The target is a prenyltransferase/squalene oxidase repeat-containing protein from Candidatus Aquicultor secundus.

Target sequence: YKGGFTLMAFGRNSIQPQNPDLINQTIYYLSNEQNDDGGFGPWKNHPIGSDPWSTGITLVGLTSYPGLVDKKVIERAVEWLCKNQLPSGYWKYHFIDEGSAYAYWGLTEALKFLGEI

Starting antibody Fv, numbered sequentially along each chain: VH: DVQLQESGPSLVKPSQTLSLTCSVTGDSISSDEWSWIRKFPGNRLEYMGYVYNDRSNDYNPSLKSRISITRDTSKNQYYLDLNSVTTEDTATYYCANLTDGYWGQGTLVTVSA VL: DIVLTQSPATLSVTPGNSVSLSCRASQSVNILLHWYQQKSHESPRLLIKFAFILYSGIPSRFSGSGSGTDFTLSINSVETEDFGMYFCQQWSRYTRTFGGGTKLEIK

Computed backbone of the complex, before any changes:
Amino acid sequence: YKGGFTLMAFGRNSIQPQNPDLINQTIYYLSNEQNDDGGFGPWKNHPIGSDPWSTGITLVGLTSYPGLVDKKVIERAVEWLCKNQLPSGYWKYHFIDEGSAYAYWGLTEALKFLGEI
Amino acid sequence: DVQLQESGPSLVKPSQTLSLTCSVTGDSISSDEWSWIRKFPGNRLEYMGYVYNDRSNDYNPSLKSRISITRDTSKNQYYLDLNSVTTEDTATYYCANLTDGYWGQGTLVTVSA
Amino acid sequence: DIVLTQSPATLSVTPGNSVSLSCRASQSVNILLHWYQQKSHESPRLLIKFAFILYSGIPSRFSGSGSGTDFTLSINSVETEDFGMYFCQQWSRYTRTFGGGTKLEIK
Repeated sequence: YKGGFTLMAFGRNSIQPQNPDLINQTIYYLSNEQNDDGGFGPWKNHPIGSDPWSTGITLVGLTSYPGLVDKKVIERAVEWLCKNQLPSGYWKYHFIDEGSAYAYWGLTEALKFLGEI
Repeated sequence: DVQLQESGPSLVKPSQTLSLTCSVTGDSISSDEWSWIRKFPGNRLEYMGYVYNDRSNDYNPSLKSRISITRDTSKNQYYLDLNSVTTEDTATYYCANLTDGYWGQGTLVTVSA
Repeated sequence: DIVLTQSPATLSVTPGNSVSLSCRASQSVNILLHWYQQKSHESPRLLIKFAFILYSGIPSRFSGSGSGTDFTLSINSVETEDFGMYFCQQWSRYTRTFGGGTKLEIK
């Protein structure tokens, strides 16, 4: 999840890092951390599995770089969020408001990304 | 571009095994889901199942006892085996990547004595 | 299994007019619903992903809407190449299912 925050900081603030390879390396790392169900956890194969907070913030980060991220990674995470969304519109998380806020933000950014191309 | 091509017999006798091959070019089958779908007379589409990674295959429950979907990544091909066919298995069979919406041309398989 | 019910079964339209095709799911599929077009002797063509995301290369006269159980595919100003079968397909469950289809034909 730390990589998602890093990508979010650079992408959303229109700031480029001193080492441009950092962005590519972080996108590669996060893409390889995607669980088999399409979601993200604190790290790959974490015992809690995929969670809405980690999935949400990772989507925010990855969608800040449309030319670099694999579209299939984004689509699989959207699928996970949709399959795991409660009828209330929330997601299960130990801090339900925070988990759902990041899940919603990530989902919204991902759908915008997919609708643009 | 990604292309999928079905191959196999067009006529199979009842009680035999229907075996089809999907050849994929333009993408690797080592990742993503690669599916078989069939279209019956009357335009009804039925999802049959997929192969995904080496970790799981998921089959339509109505076919689970007689279907097998396998792959050979070195040939970039995946396969359908449907055992104990009846005339009700007569359909056009498609291989497809449903995630990206790529489909083969389809192959008509008739089950008839 | 999730049953997808498409209506009407056949829709006759004069080119230039707009139409709406309905797909109703027996239980919620969230936005995990795709729309396909299939013309005679062709493979299905993906039009819409995630209920409303227009697939690459698909004309903007196509649009999708809905979530949960009720979905609509709209075609603004139908063109002659739009005639054919339209299917909805859900992937909310591992056993993916298709609707019975709507035939769009010239009036």

All structures and binding outcomes here are computational predictions, and none has been measured.

The first design combines heavy-chain D32F, Y52W and T99W with light-chain N30V. In the starting reference, D32 forms a salt bridge with target K72, Y52 hydrogen-bonds to target R76, T99 grazes target E75, and N30 hydrogen-bonds to target Q85 and the C82 backbone. These mutations are predicted to yield a much looser binder, with no reliable binding geometry. Trading so many polar contacts for hydrophobic groups may be responsible.

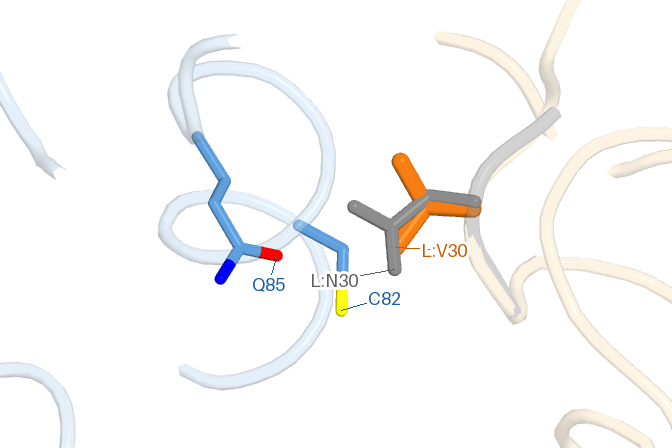
Light-chain N30V overlaid on the reference pose near target C82 and Q85, with the old side chain gray, the new one orange and target residues blue. These views use one predicted model apiece and draw its polar contacts as dashes; the discussion ignores those that don't recur across predictions.

Light-chain I53F replaces a CDR-L2 isoleucine resting against target L114 and G115. The predicted result is a large setback, and the complex cannot be modelled with confidence. A rigid ring may fit this spot less well than a branched aliphatic chain.

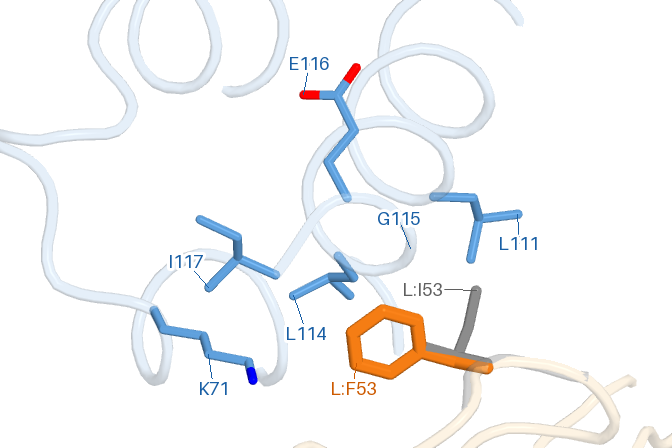
Light-chain I53F overlaid on the reference pose near target L111, L114 and G115.

Next, heavy-chain Y52F removes the hydroxyl from the residue bonded to target R76. Light-chain N30L, I31V and F50W accompany it, altering contacts with target C82/Q85, C82/L111 and E75/V78/L114, respectively. Predicted affinity drops sharply, and the pose becomes uncertain. Reshaping several packed light-chain residues together probably spoils their fit.

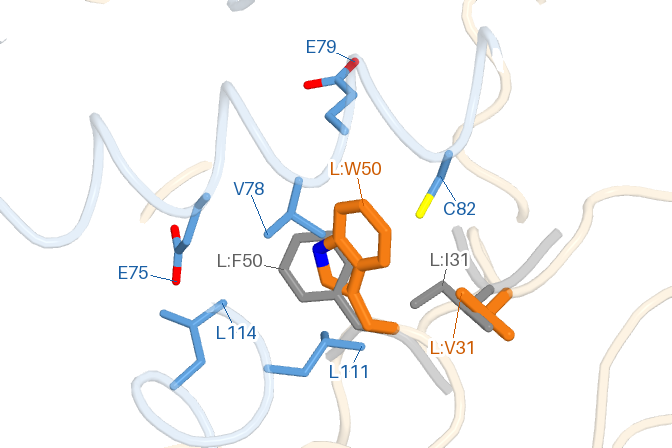
Light-chain F50W and I31V overlaid on the reference pose near target V78, C82, L111 and L114.

Heavy-chain Y52Q changes that same CDR-H2 partner of target R76 on its own. In the model, it seems to favor complex formation, and this design becomes the reference. The glutamine makes no persistent target contact here, so the contacts do not explain the gain, but the tyrosine's hydrogen bond appears dispensable.

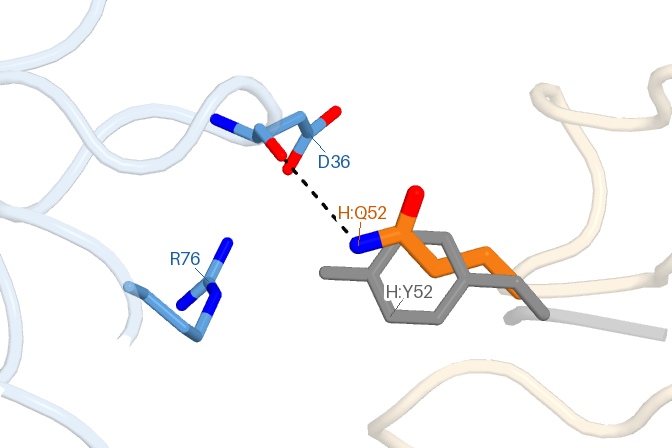
Heavy-chain Y52Q with target D36 and R76.

Heavy-chain N57I changes a CDR-H2 residue with no lasting target contact. Predicted binding is essentially unchanged, and the reference stays. The isoleucine also finds no partner, which probably explains the indifference.

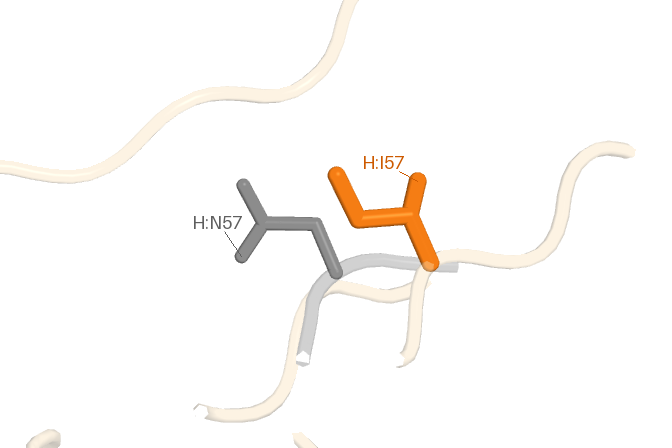
Heavy-chain N57I, with no target residue close enough to draw.

Heavy-chain E33R and S56N are paired with light-chain S92M and R96Y. Neither heavy-chain residue engages the target beforehand, while S92 brushes target K83 and R96 puts a positive charge beside it. The combination is predicted to help binding and becomes the reference.

M92 now lies against target K83, and Y96 hydrogen-bonds to it. Heavy-chain R33 forms a salt bridge with target E79, though it also sits near K83, and N56 grazes target D36. Replacing a repulsion with a hydrogen bond and added packing plausibly helps, but no mutation can be credited alone.

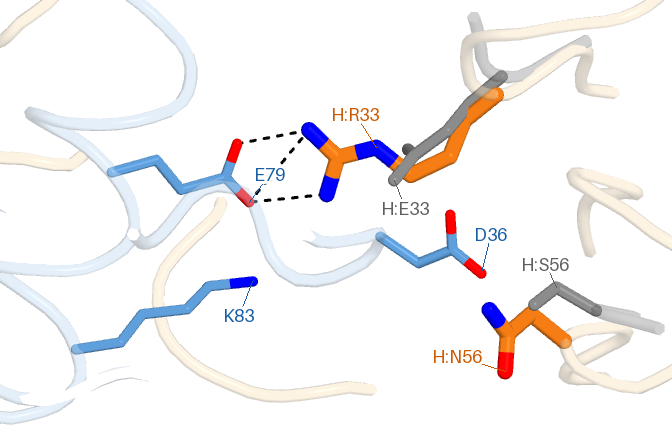
Heavy-chain E33R and S56N with target D36, E79 and K83.

Heavy-chain D27H and N56F alter a salt bridge to target K72 and the light touch on target D36. Alongside them, light-chain I31M and M92W change residues lying against target C82/L111 and K83. The set is expected to yield a far looser binder, and no dependable pose emerges. The lost charge pair and added bulk are both possible causes.

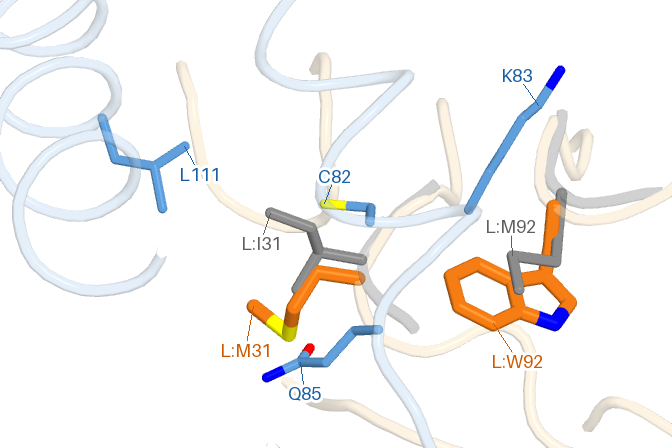
Light-chain M92W and I31M overlaid on the reference pose near target C82, K83 and L111.

Heavy-chain R55E is combined with light-chain L54R, W91S and R93Q. R55 only skims target D36, W91 rests on target E79, and the other two have no stable contacts. The prediction is a neutral change, so none is kept. S91 hydrogen-bonds to target E79, but light-chain Y96 loses its bond to target K83, and these effects may cancel. The other new side chains have no steady partners.

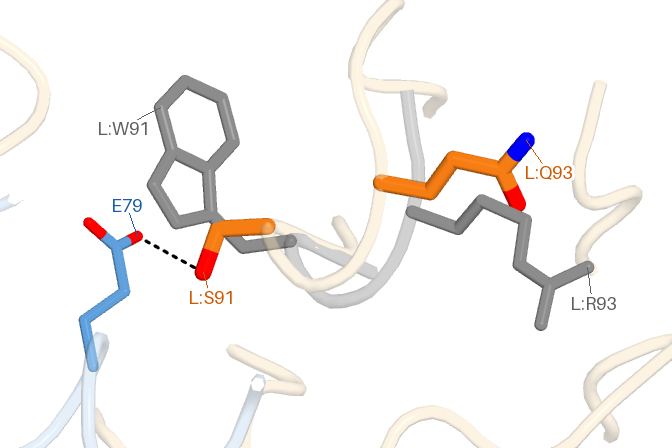
Light-chain W91S and R93Q with target E79.

Light-chain W91S and R93Q return, now with light-chain Y94N and heavy-chain S31N. Of the four old residues, only W91 steadily touches the target, at E79. Predicted affinity climbs, and all four mutations enter the reference.

In CDR-L3, S91 hydrogen-bonds to target E79 and N94 to target K83. Light-chain F50 and I53 gain packing on target L111, as does heavy-chain T99 on target K72. Meanwhile, heavy-chain R33 loses its salt bridge and light-chain Y96 its hydrogen bond. Smaller polar side chains may let the antibody settle more snugly. Since W91S and R93Q also appeared in a neutral design, their companions seem to matter.

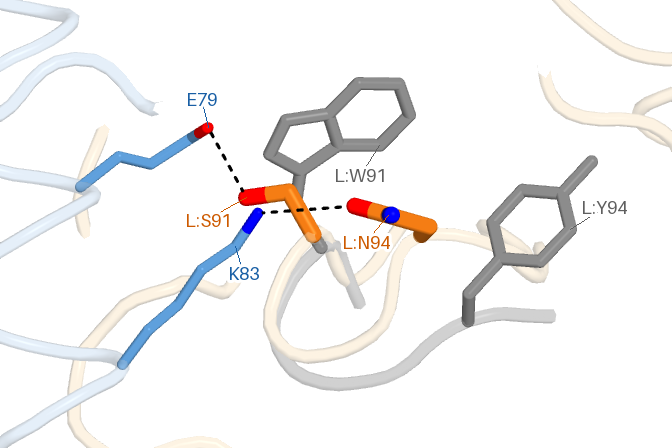
Light-chain W91S and Y94N with target E79 and K83.

Light-chain L32G, F52Q, I53P and Y96D come next. L32 lies against target E79, C82 and K83, F52 against L111, and I53 against L111, L114 and G115, while Y96 is now unpartnered. The mutations appear to strongly disfavor the modelled complex, leaving its geometry unresolved. They strip away hydrophobic surface, and glycine and proline may also distort the loops.

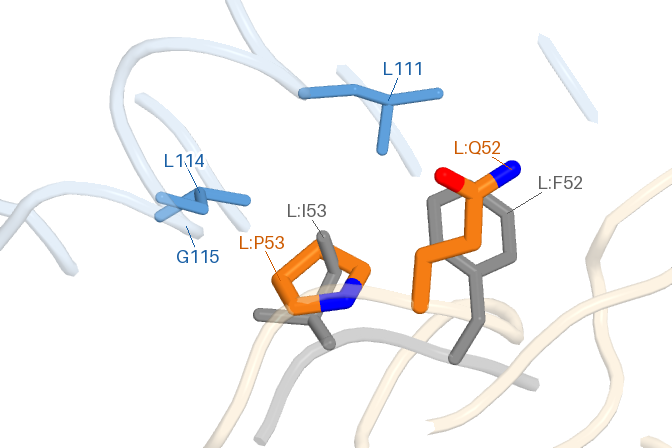
Light-chain I53P and F52Q with target L111, L114 and G115.

Heavy-chain N53G joins light-chain L32Y, F50V and Y55R. N53 hydrogen-bonds to target D36 and Y55 to target K71. L32 covers target E79, C82 and K83, and F50 spans target E75, V78, E79, L111 and L114. Predicted binding is greatly weakened, with no trustworthy pose. Shrinking F50 could leave a cavity, and an arginine near target K71 could be repelled.

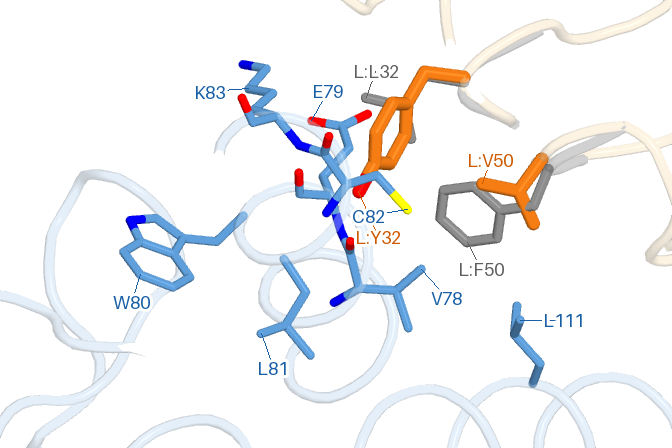
Light-chain F50V and L32Y overlaid on the reference pose near target V78, E79, C82 and K83.

Light-chain L54R, tested alone, changes a CDR-L2 residue without a regular target partner. It is predicted to be binding-neutral and is not kept. The arginine makes no lasting contact either, suggesting that this position lies outside the binding surface.

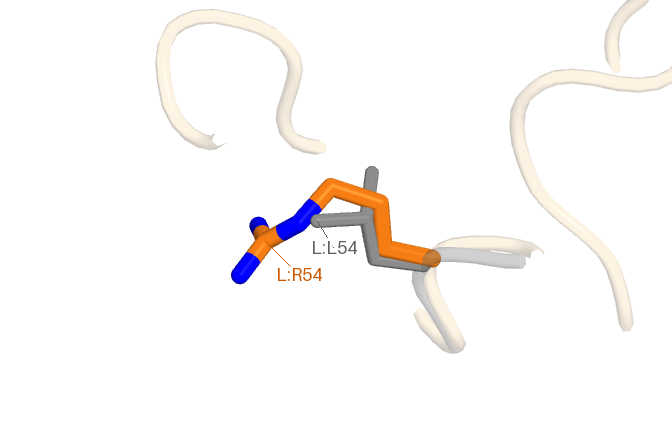
Light-chain L54R, with no target residue close enough to draw.

Light-chain Y55H replaces the tyrosine that hydrogen-bonds to target K71. It yields a binder computed to be equivalent to the reference, which stands. Histidine only grazes K71, so that bond probably contributes little.

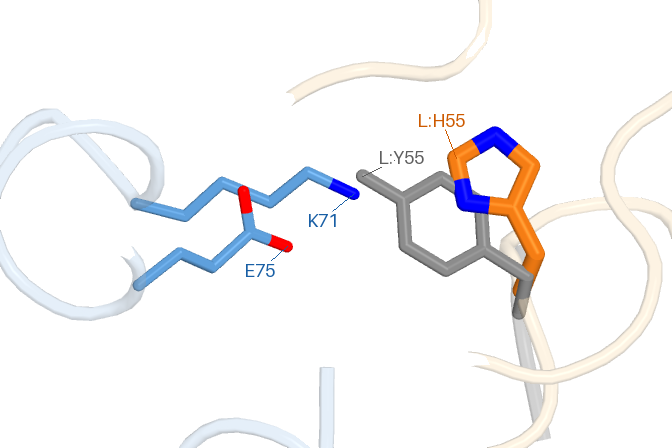
Light-chain Y55H with target K71 and E75.

Heavy-chain D32F and T99E are combined with light-chain I53R and M92F. D32 pairs with target K72, T99 touches target K72 and E75, I53 covers target L111, L114 and G115, and M92 lies on target K83. The predicted outcome is a setback.

F32 contacts target D70, K72, V73 and R76, E99 forms a salt bridge with R76, and F92 still lies on K83. R53 touches target L111 and hydrogen-bonds to its backbone, but gives up L114 and G115. The new contacts apparently fail to repay that lost packing and the lost K72 salt bridge.

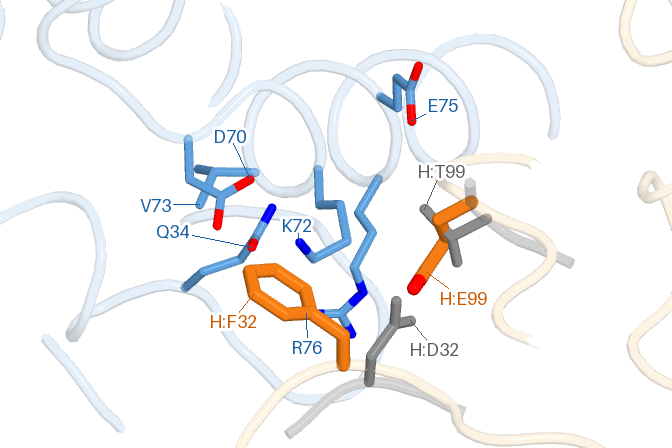
Heavy-chain D32F and T99E with target D70, K72, V73 and R76.

Light-chain Y96T shortens a residue that no longer holds a target contact. Predicted affinity is preserved, and the reference is unchanged. Threonine is likewise unengaged, so the ring seems unnecessary here.

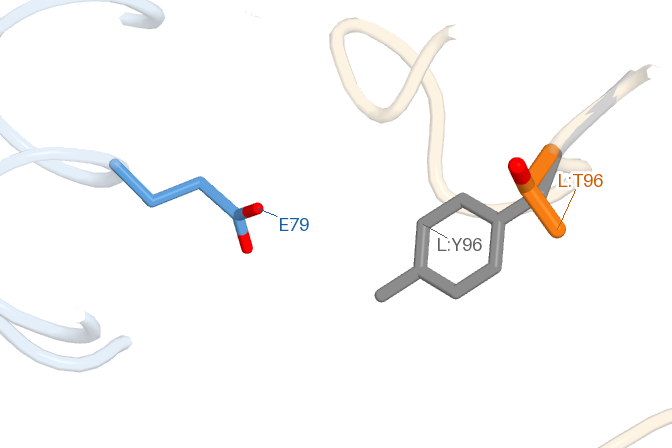
Light-chain Y96T with target E79.

Light-chain I53F is tried again, now in a reference where the isoleucine touches target L111, L114 and G115. The model suggests that it disfavors complex formation. Phenylalanine retains those partners, but light-chain F50 loses target L111 and heavy-chain T99 loses target K72. The larger ring may nudge the antibody out of its close fit.

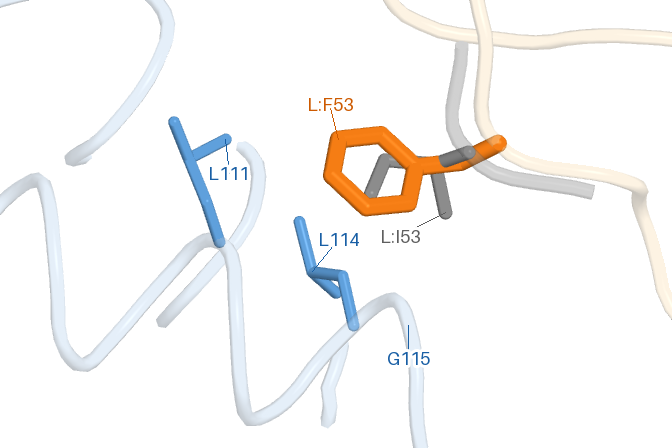
Light-chain I53F with target L111, L114 and G115.

Heavy-chain D32Y is combined with light-chain N30M, F50S and Y55D. The old residues supply a salt bridge to target K72, hydrogen bonds to target C82, Q85 and K71, and broad packing around target V78, L111 and L114. Predicted binding is severely weakened, and the antibody cannot be placed reliably. Losing polar anchors together with the F50 ring is the likely cause.

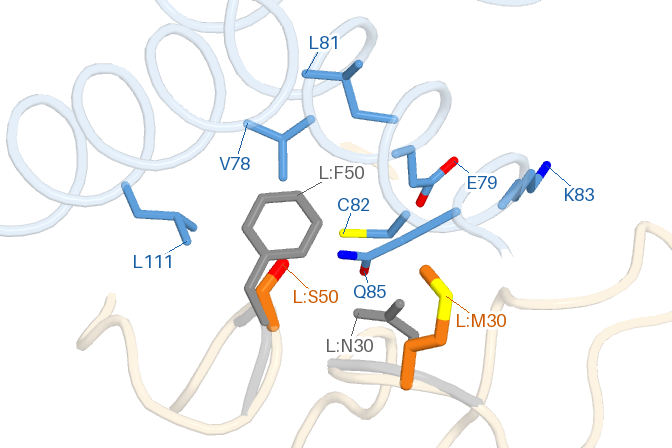
Light-chain F50S and N30M overlaid on the reference pose near target V78, C82, Q85 and L111.

The best design is the standing reference, with heavy-chain S31N, E33R, Y52Q and S56N and light-chain W91S, S92M, R93Q, Y94N and R96Y. It has a confidently modelled interface and is predicted to bind far better than the start.

Final sequence: VH: DVQLQESGPSLVKPSQTLSLTCSVTGDSISNDRWSWIRKFPGNRLEYMGYVQNDRNNDYNPSLKSRISITRDTSKNQYYLDLNSVTTEDTATYYCANLTDGYWGQGTLVTVSA VL: DIVLTQSPATLSVTPGNSVSLSCRASQSVNILLHWYQQKSHESPRLLIKFAFILYSGIPSRFSGSGSGTDFTLSINSVETEDFGMYFCQQSMQNTYTFGGGTKLEIK

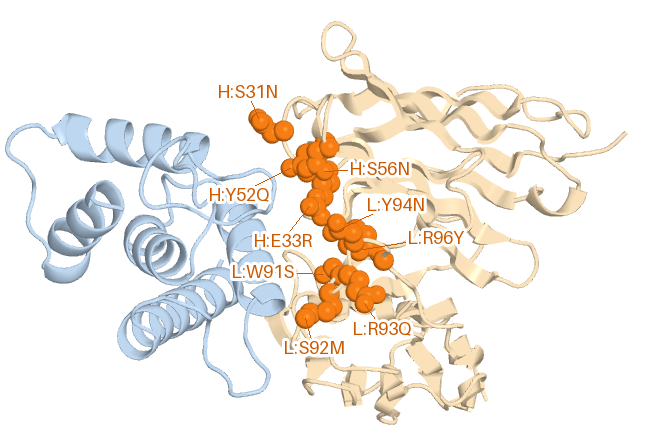
The final complex, with the target pale blue, the binder pale orange and the mutated side chains as orange spheres.

The predictions favor covering the target's helical patch at V78, C82, L111 and L114 with hydrophobic side chains: light-chain I31, L32, F50, F52 and I53. Around it, they favor acidic heavy-chain D27, D32 and D100 at target K72, and light-chain N30 bonding to target C82 and Q85. Target E79 and K83 suit small polar partners such as light-chain S91 and N94, with M92 lying along the lysine. In the final model, heavy-chain Q52 and N53 also hydrogen-bond to target D36.

Heavy-chain 57 and light-chain 54, 55 and 96 tolerate the single substitutions tried. The clearest thing to avoid is phenylalanine at light-chain 53, which lowers predicted binding in both backgrounds. Designs that disturb the hydrophobic patch, the K72 salt bridges or light-chain N30 also fare poorly, although that evidence comes mostly from combined mutations.